The starting design is a 90-residue minibinder that sets its first helix and third strand against a mostly loop-built surface of its target, a bacterial class I lanthipeptide.

Target sequence: MKNYYVNKNAQSNGDHEVHTEDCKYLPISTNRKLLGEYSSCKPAVTEAKKTYSQSNGCETCCSDCHTS

Starting binder sequence: GKYKVEKLKEINGKLVMRQKVKKSEIESLEEAFVEIYEEIIEKLKRLGLPSNYNAYLSDDGSALIMEDEKNKRTLLLFLEGDEFILIDIN

From the binder's helix, Val34 rests on target Ile28 and Thr30, Tyr37 lies against Ile28 and Asn31 and hydrogen-bonds to the latter, and Glu38 hydrogen-bonds to Thr30. Along the binder's strand, Asn54 hydrogen-bonds to target Asn7, Ala55 touches Ile28 and pairs with it backbone to backbone, and Tyr56 leans on Tyr25. Binder Glu69 reaches from a loop to hydrogen-bond with target Ser12. All the structures and binding outcomes here are computed, not measured.

The first variant changes leucine 57 to tyrosine in the binder's third strand, and it is predicted to bind better. Leu57 only grazes target Lys24, whereas Tyr57 settles against Ile28. The aromatic ring probably offers that branched, hydrophobic side chain a surface that leucine does not. This variant becomes the parent sequence, the best so far and the basis for comparison.

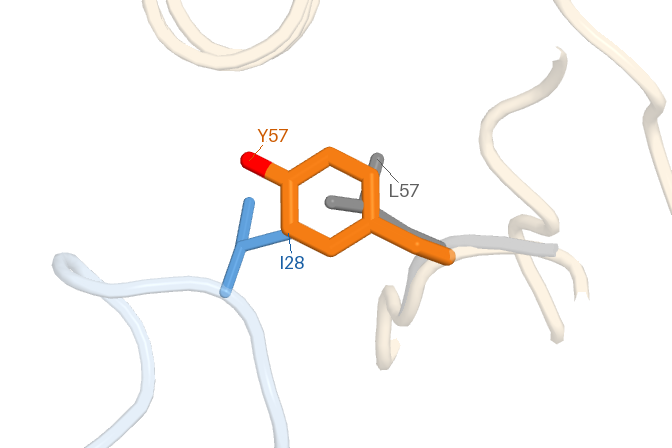
Leucine 57 to tyrosine, with the old side chain in gray, the new one in orange and target Ile28 in blue. These views use one predicted model apiece and draw its polar contacts as dashes; the description keeps to bonds found in a majority of the models.

Per the model, leucine 44 to methionine together with tyrosine 53 to tryptophan enhances recognition of the target. Position 44, in the first helix, has no lasting target contact with either residue. In the binder's loop, Tyr53 only brushes target Asn9 and Asn31, while Trp53 makes backbone hydrogen bonds to both. The larger ring may help position the main chain, though this pair alone cannot assign the credit. Both mutations are carried forward.

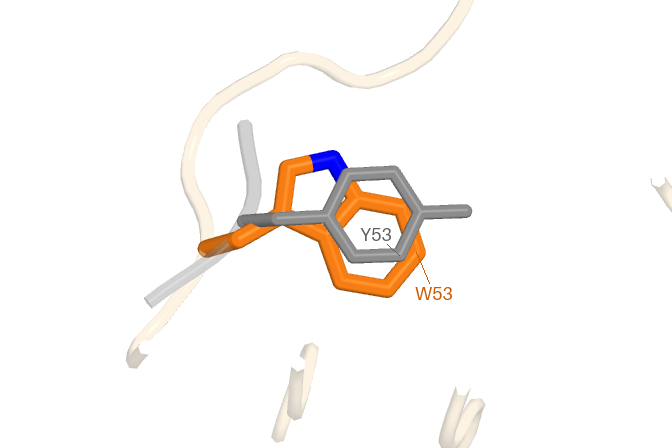
Tyrosine 53 to tryptophan, with no target residue near enough to draw.

Glutamate 38 to phenylalanine with leucine 64 to tyrosine appears strongly detrimental to predicted binding. In the parent sequence, Glu38 touches and hydrogen-bonds to target Thr30, and Leu64, on the fourth strand, now meets Ile28. The variant has no reliable placement on the target. Phenylalanine cannot make that hydrogen bond, and tyrosine may crowd Ile28, so either could be responsible. Neither is kept.

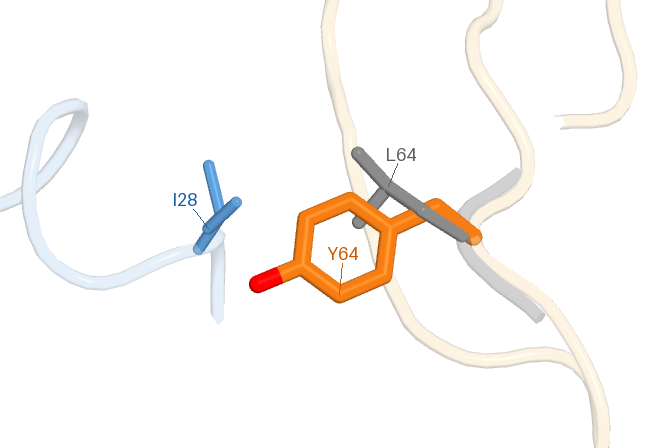
Leucine 64 to tyrosine beside target Ile28, with the variant laid onto the earlier design's pose.

With tyrosine 57 to leucine and glutamate 69 to asparagine, the modelled association deteriorates sharply. Leu57 returns to skimming target Lys24, and Asn69, shorter and uncharged, loses the hydrogen bonds to Ser12. Binder Leu64 also leaves Ile28, although Ala55 regains its packing there. Two separate parts of the interface suffer at once, and the parent sequence stands.

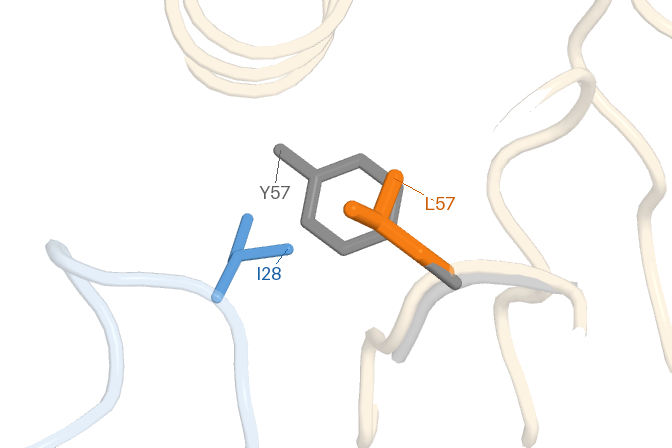
Tyrosine 57 to leucine, shown with target Ile28.

For phenylalanine 33 to aspartate, the computed verdict is severely detrimental. Phe33, in the binder's first helix, hardly reaches target Ile28, yet the variant cannot be placed with confidence. So slight a contact does not explain the loss. More likely the ring supports the binder's own packing, which a small charged group would disturb.

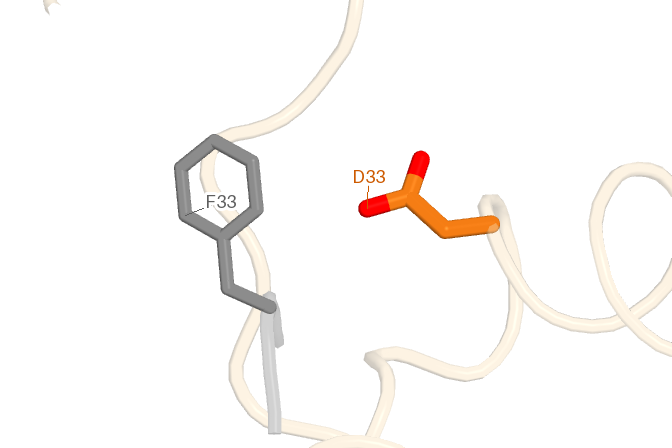
Phenylalanine 33 to aspartate, laid onto the earlier design's pose, with no target residue close enough to show.

Given valine 34 to alanine and glutamate 69 to tyrosine, the binder's hold is expected to loosen greatly. Val34 normally covers part of target Ile28 while Glu69 bonds to Ser12, and no convincing complex emerges once they are replaced. Alanine offers less hydrophobic surface and tyrosine lacks the carboxylate, but their effects cannot be separated here.

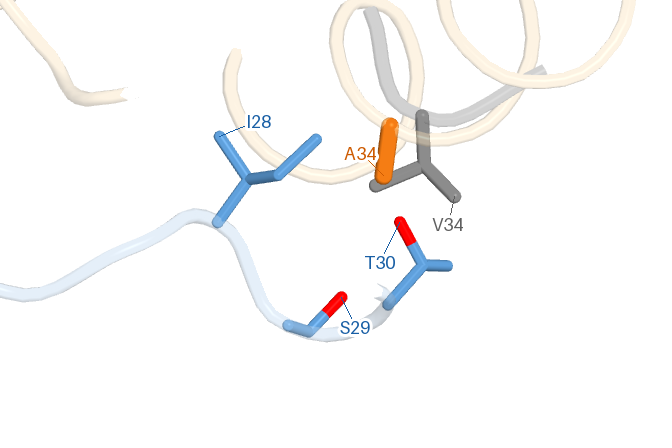
Valine 34 to alanine, with target Ile28, Ser29 and Thr30.

The variant carrying alanine 55 to serine and tyrosine 57 to glutamine is predicted to bind far worse. Both strand positions engage target Ile28 in the parent sequence, Ala55 through its backbone and Tyr57 by packing. The variant's binding geometry is uncertain, but two polar side chains plausibly make poor neighbors for an isoleucine.

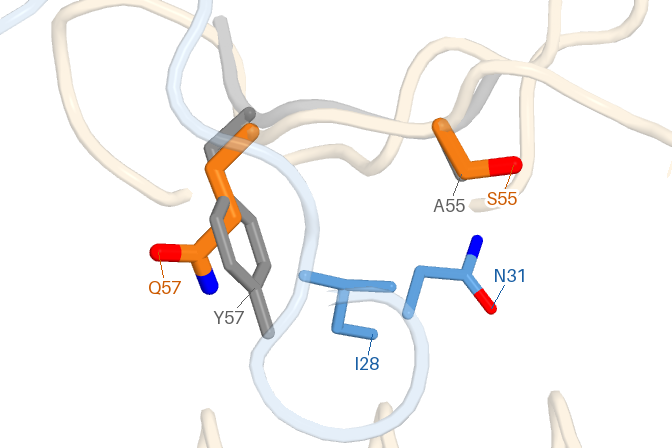
Alanine 55 to serine and tyrosine 57 to glutamine, with target Ile28 and Asn31.

According to the model, tryptophan 53 to histidine plus tyrosine 57 to leucine badly impairs recognition. The pair replaces the residue whose backbone bonds to target Asn9 and Asn31 and takes a ring away from Ile28. Smaller side chains may support both regions less well, although there is no trustworthy structure from which to read new contacts.

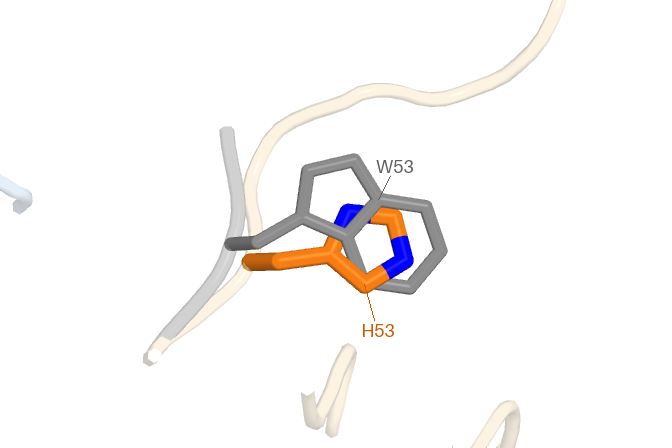
Tryptophan 53 to histidine, with no target residue within drawing range.

Tryptophan 53 to tyrosine with tyrosine 57 to leucine looks very harmful to computed binding. Tyr53 keeps the backbone bond to target Asn9 but not the one to Asn31, and Leu57 trades Ile28 for a glancing touch on Lys24. Binder Asn52 also stops packing against Asn9. Ala55 recovers its packing with Ile28, evidently too little to compensate.

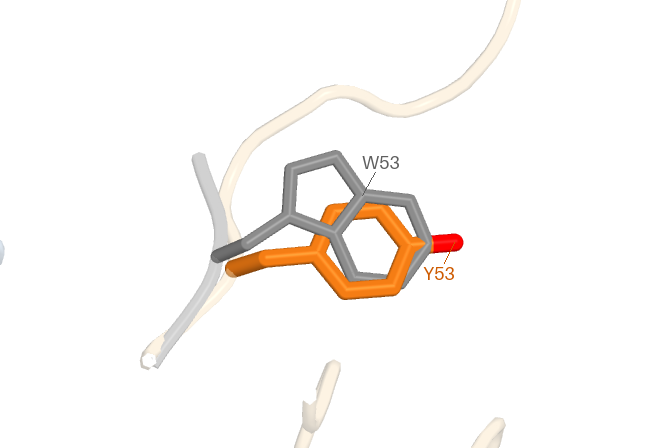
Tryptophan 53 to tyrosine, with no target residue near enough to appear.

With isoleucine 85 to lysine, the predicted association holds about level. This position, on the binder's sixth strand, makes no persistent target contact before or after, which is presumably why it tolerates a charge. The parent sequence keeps its isoleucine.

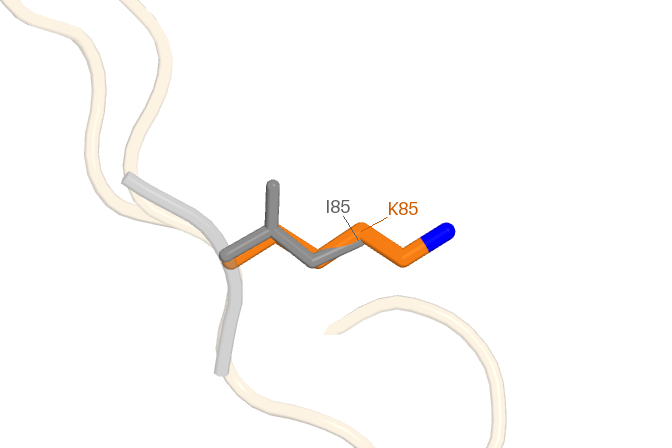
Isoleucine 85 to lysine, with no target residue close enough to draw.

On phenylalanine 33 to asparagine combined with asparagine 52 to leucine, the model's verdict is heavily unfavorable. Asn33 grazes target Ile28 much as Phe33 does, and binder Ala55 packs there again, but Leu52 retains only a trace of Asn52's contact with target Asn9. Leucine may suit that polar patch poorly, and losing the ring at 33 may again unsettle the binder.

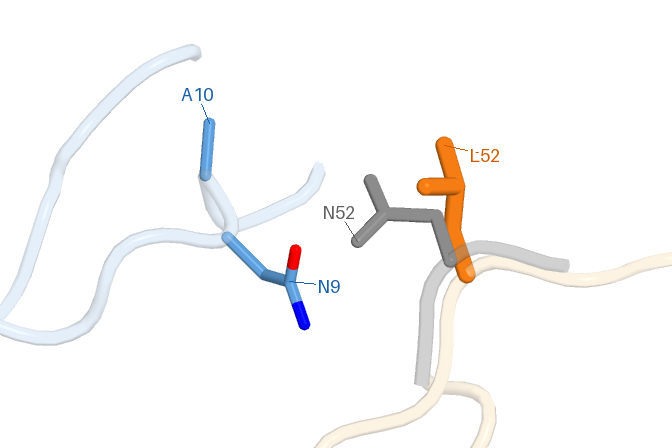
Asparagine 52 to leucine, with target Asn9 and Ala10.

When phenylalanine 33 to glutamate and lysine 70 to glutamine are present, the binder's grip is predicted to slacken a great deal. Phe33 is marginal to the interface and Lys70, in a loop, has no stable target partner, yet the variant finds no dependable pose. Contacts do not account for this, though a structural role for Phe33 would fit all three polar replacements.

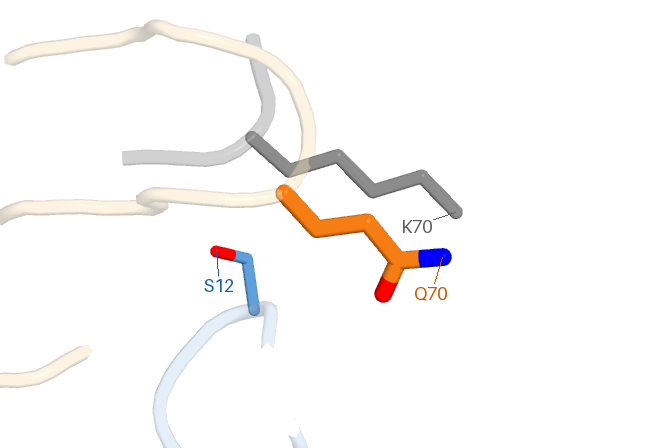
Lysine 70 to glutamine, shown with target Ser12.

The variant with tryptophan 53 to tyrosine alone binds worse in the prediction. The backbone bond to target Asn9 survives and the one to Asn31 goes. This isolates a contribution from tryptophan, probably through the shape of the loop. The drop is milder than when Leu57 accompanies it, consistent with Tyr57 making a contribution of its own.

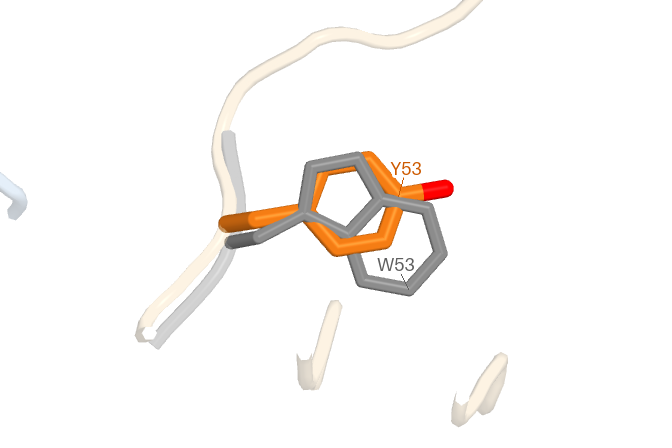
Tryptophan 53 to tyrosine in close-up, with no target residue in drawing range.

Per the model, lysine 9 to glutamate with serine 51 to threonine improves recognition. Neither binder position, 9 on the first strand or 51 in a loop, holds a steady target contact before or after, so the contacts leave the gain unexplained. Altered surface charge or a firmer loop next to Asn52 and Trp53 are both possibilities. The two mutations join the parent sequence.

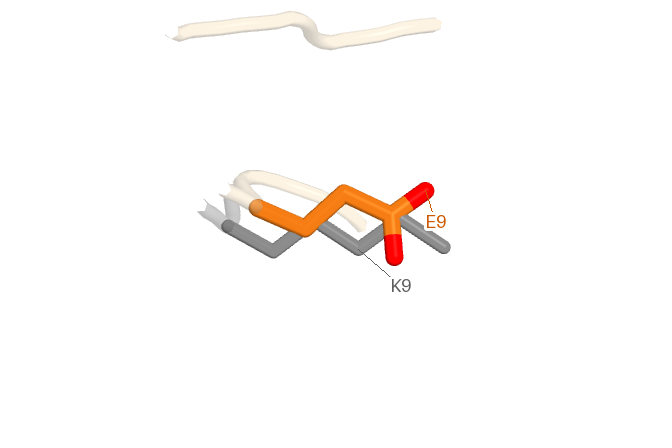
Binder lysine 9 to glutamate, with no target residue near enough to show.

Tyrosine 37 to methionine with glutamate 38 to asparagine appears highly detrimental to modelled binding. In the parent sequence, Tyr37 spans target Ile28, Thr30 and Asn31 and hydrogen-bonds to Asn31, while Glu38 holds Thr30. The variant yields no credible pose. Methionine has neither the ring nor the hydroxyl, and asparagine is shorter than glutamate and neutral, so both may contribute.

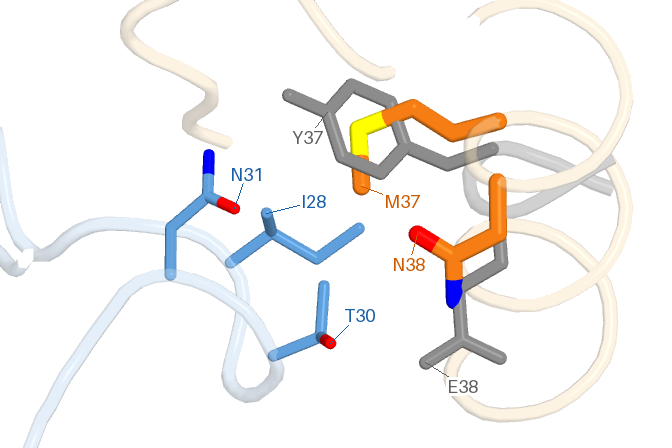
Tyrosine 37 to methionine and glutamate 38 to asparagine, laid onto the earlier design's pose, with target Ile28, Thr30 and Asn31.

With glutamate 38 to asparagine and asparagine 54 to tyrosine, the computed association worsens greatly. Yet Asn38 keeps both the packing and the hydrogen bond with target Thr30. Where Asn54 by now only brushes target Asn7, Tyr54 hydrogen-bonds to His19 and the backbone of Tyr25, and binder Ala55 regains its packing with Ile28. These contacts do not explain the loss, which may reflect the missing charge or the cost of fitting in a bulky ring. The variant is set aside.

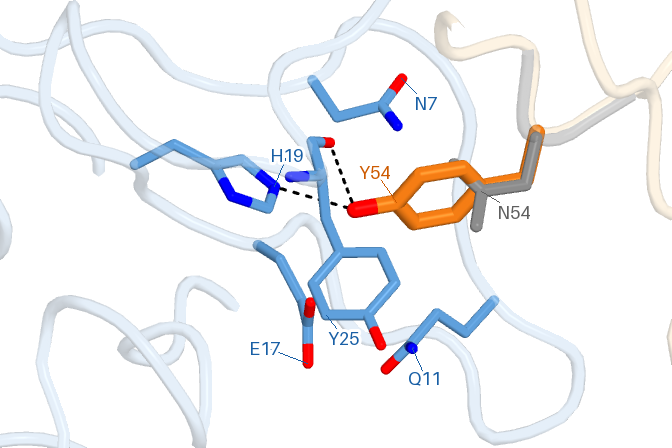
Asparagine 54 to tyrosine, with target Asn7, Gln11, Glu17, His19 and Tyr25.

The best design overall carries lysine 9 to glutamate, leucine 44 to methionine, serine 51 to threonine, tyrosine 53 to tryptophan and leucine 57 to tyrosine. It is predicted to bind far better than the starting design, with a confidently modelled interface.

Final binder sequence: GKYKVEKLEEINGKLVMRQKVKKSEIESLEEAFVEIYEEIIEKMKRLGLPTNWNAYYSDDGSALIMEDEKNKRTLLLFLEGDEFILIDIN

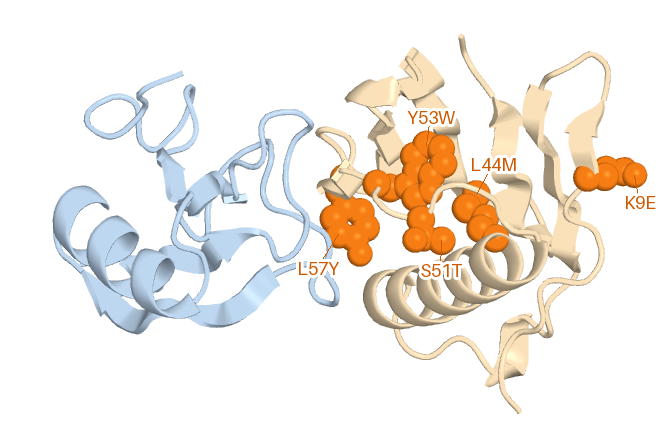
The whole final complex, with the target in pale blue, the binder in pale orange and the side chains that differ from the start as orange spheres.

The predictions favor a binder that surrounds target Ile28 with hydrophobic and aromatic side chains, here Val34, Tyr37, Tyr57 and Leu64, while Ala55 pairs with its backbone and Tyr56 rests on target Tyr25. Around that center they favor polar partners: binder Tyr37 for Asn31, Glu38 for Thr30, Glu69 for Ser12, Asn52 for Asn9 and the Ala10 backbone, and Asp59 in a salt bridge with Lys24.

Single mutations give the clearest support to tyrosine at binder position 57, tryptophan at 53 and phenylalanine at 33, the last two probably acting through the binder's own shape. The other preferences rest on modelled contacts and paired mutations. The predictions argue against polar replacements at 33, against shrinking the side chains around Ile28 or swapping them for small polar ones, and against giving up the glutamates at 38 and 69.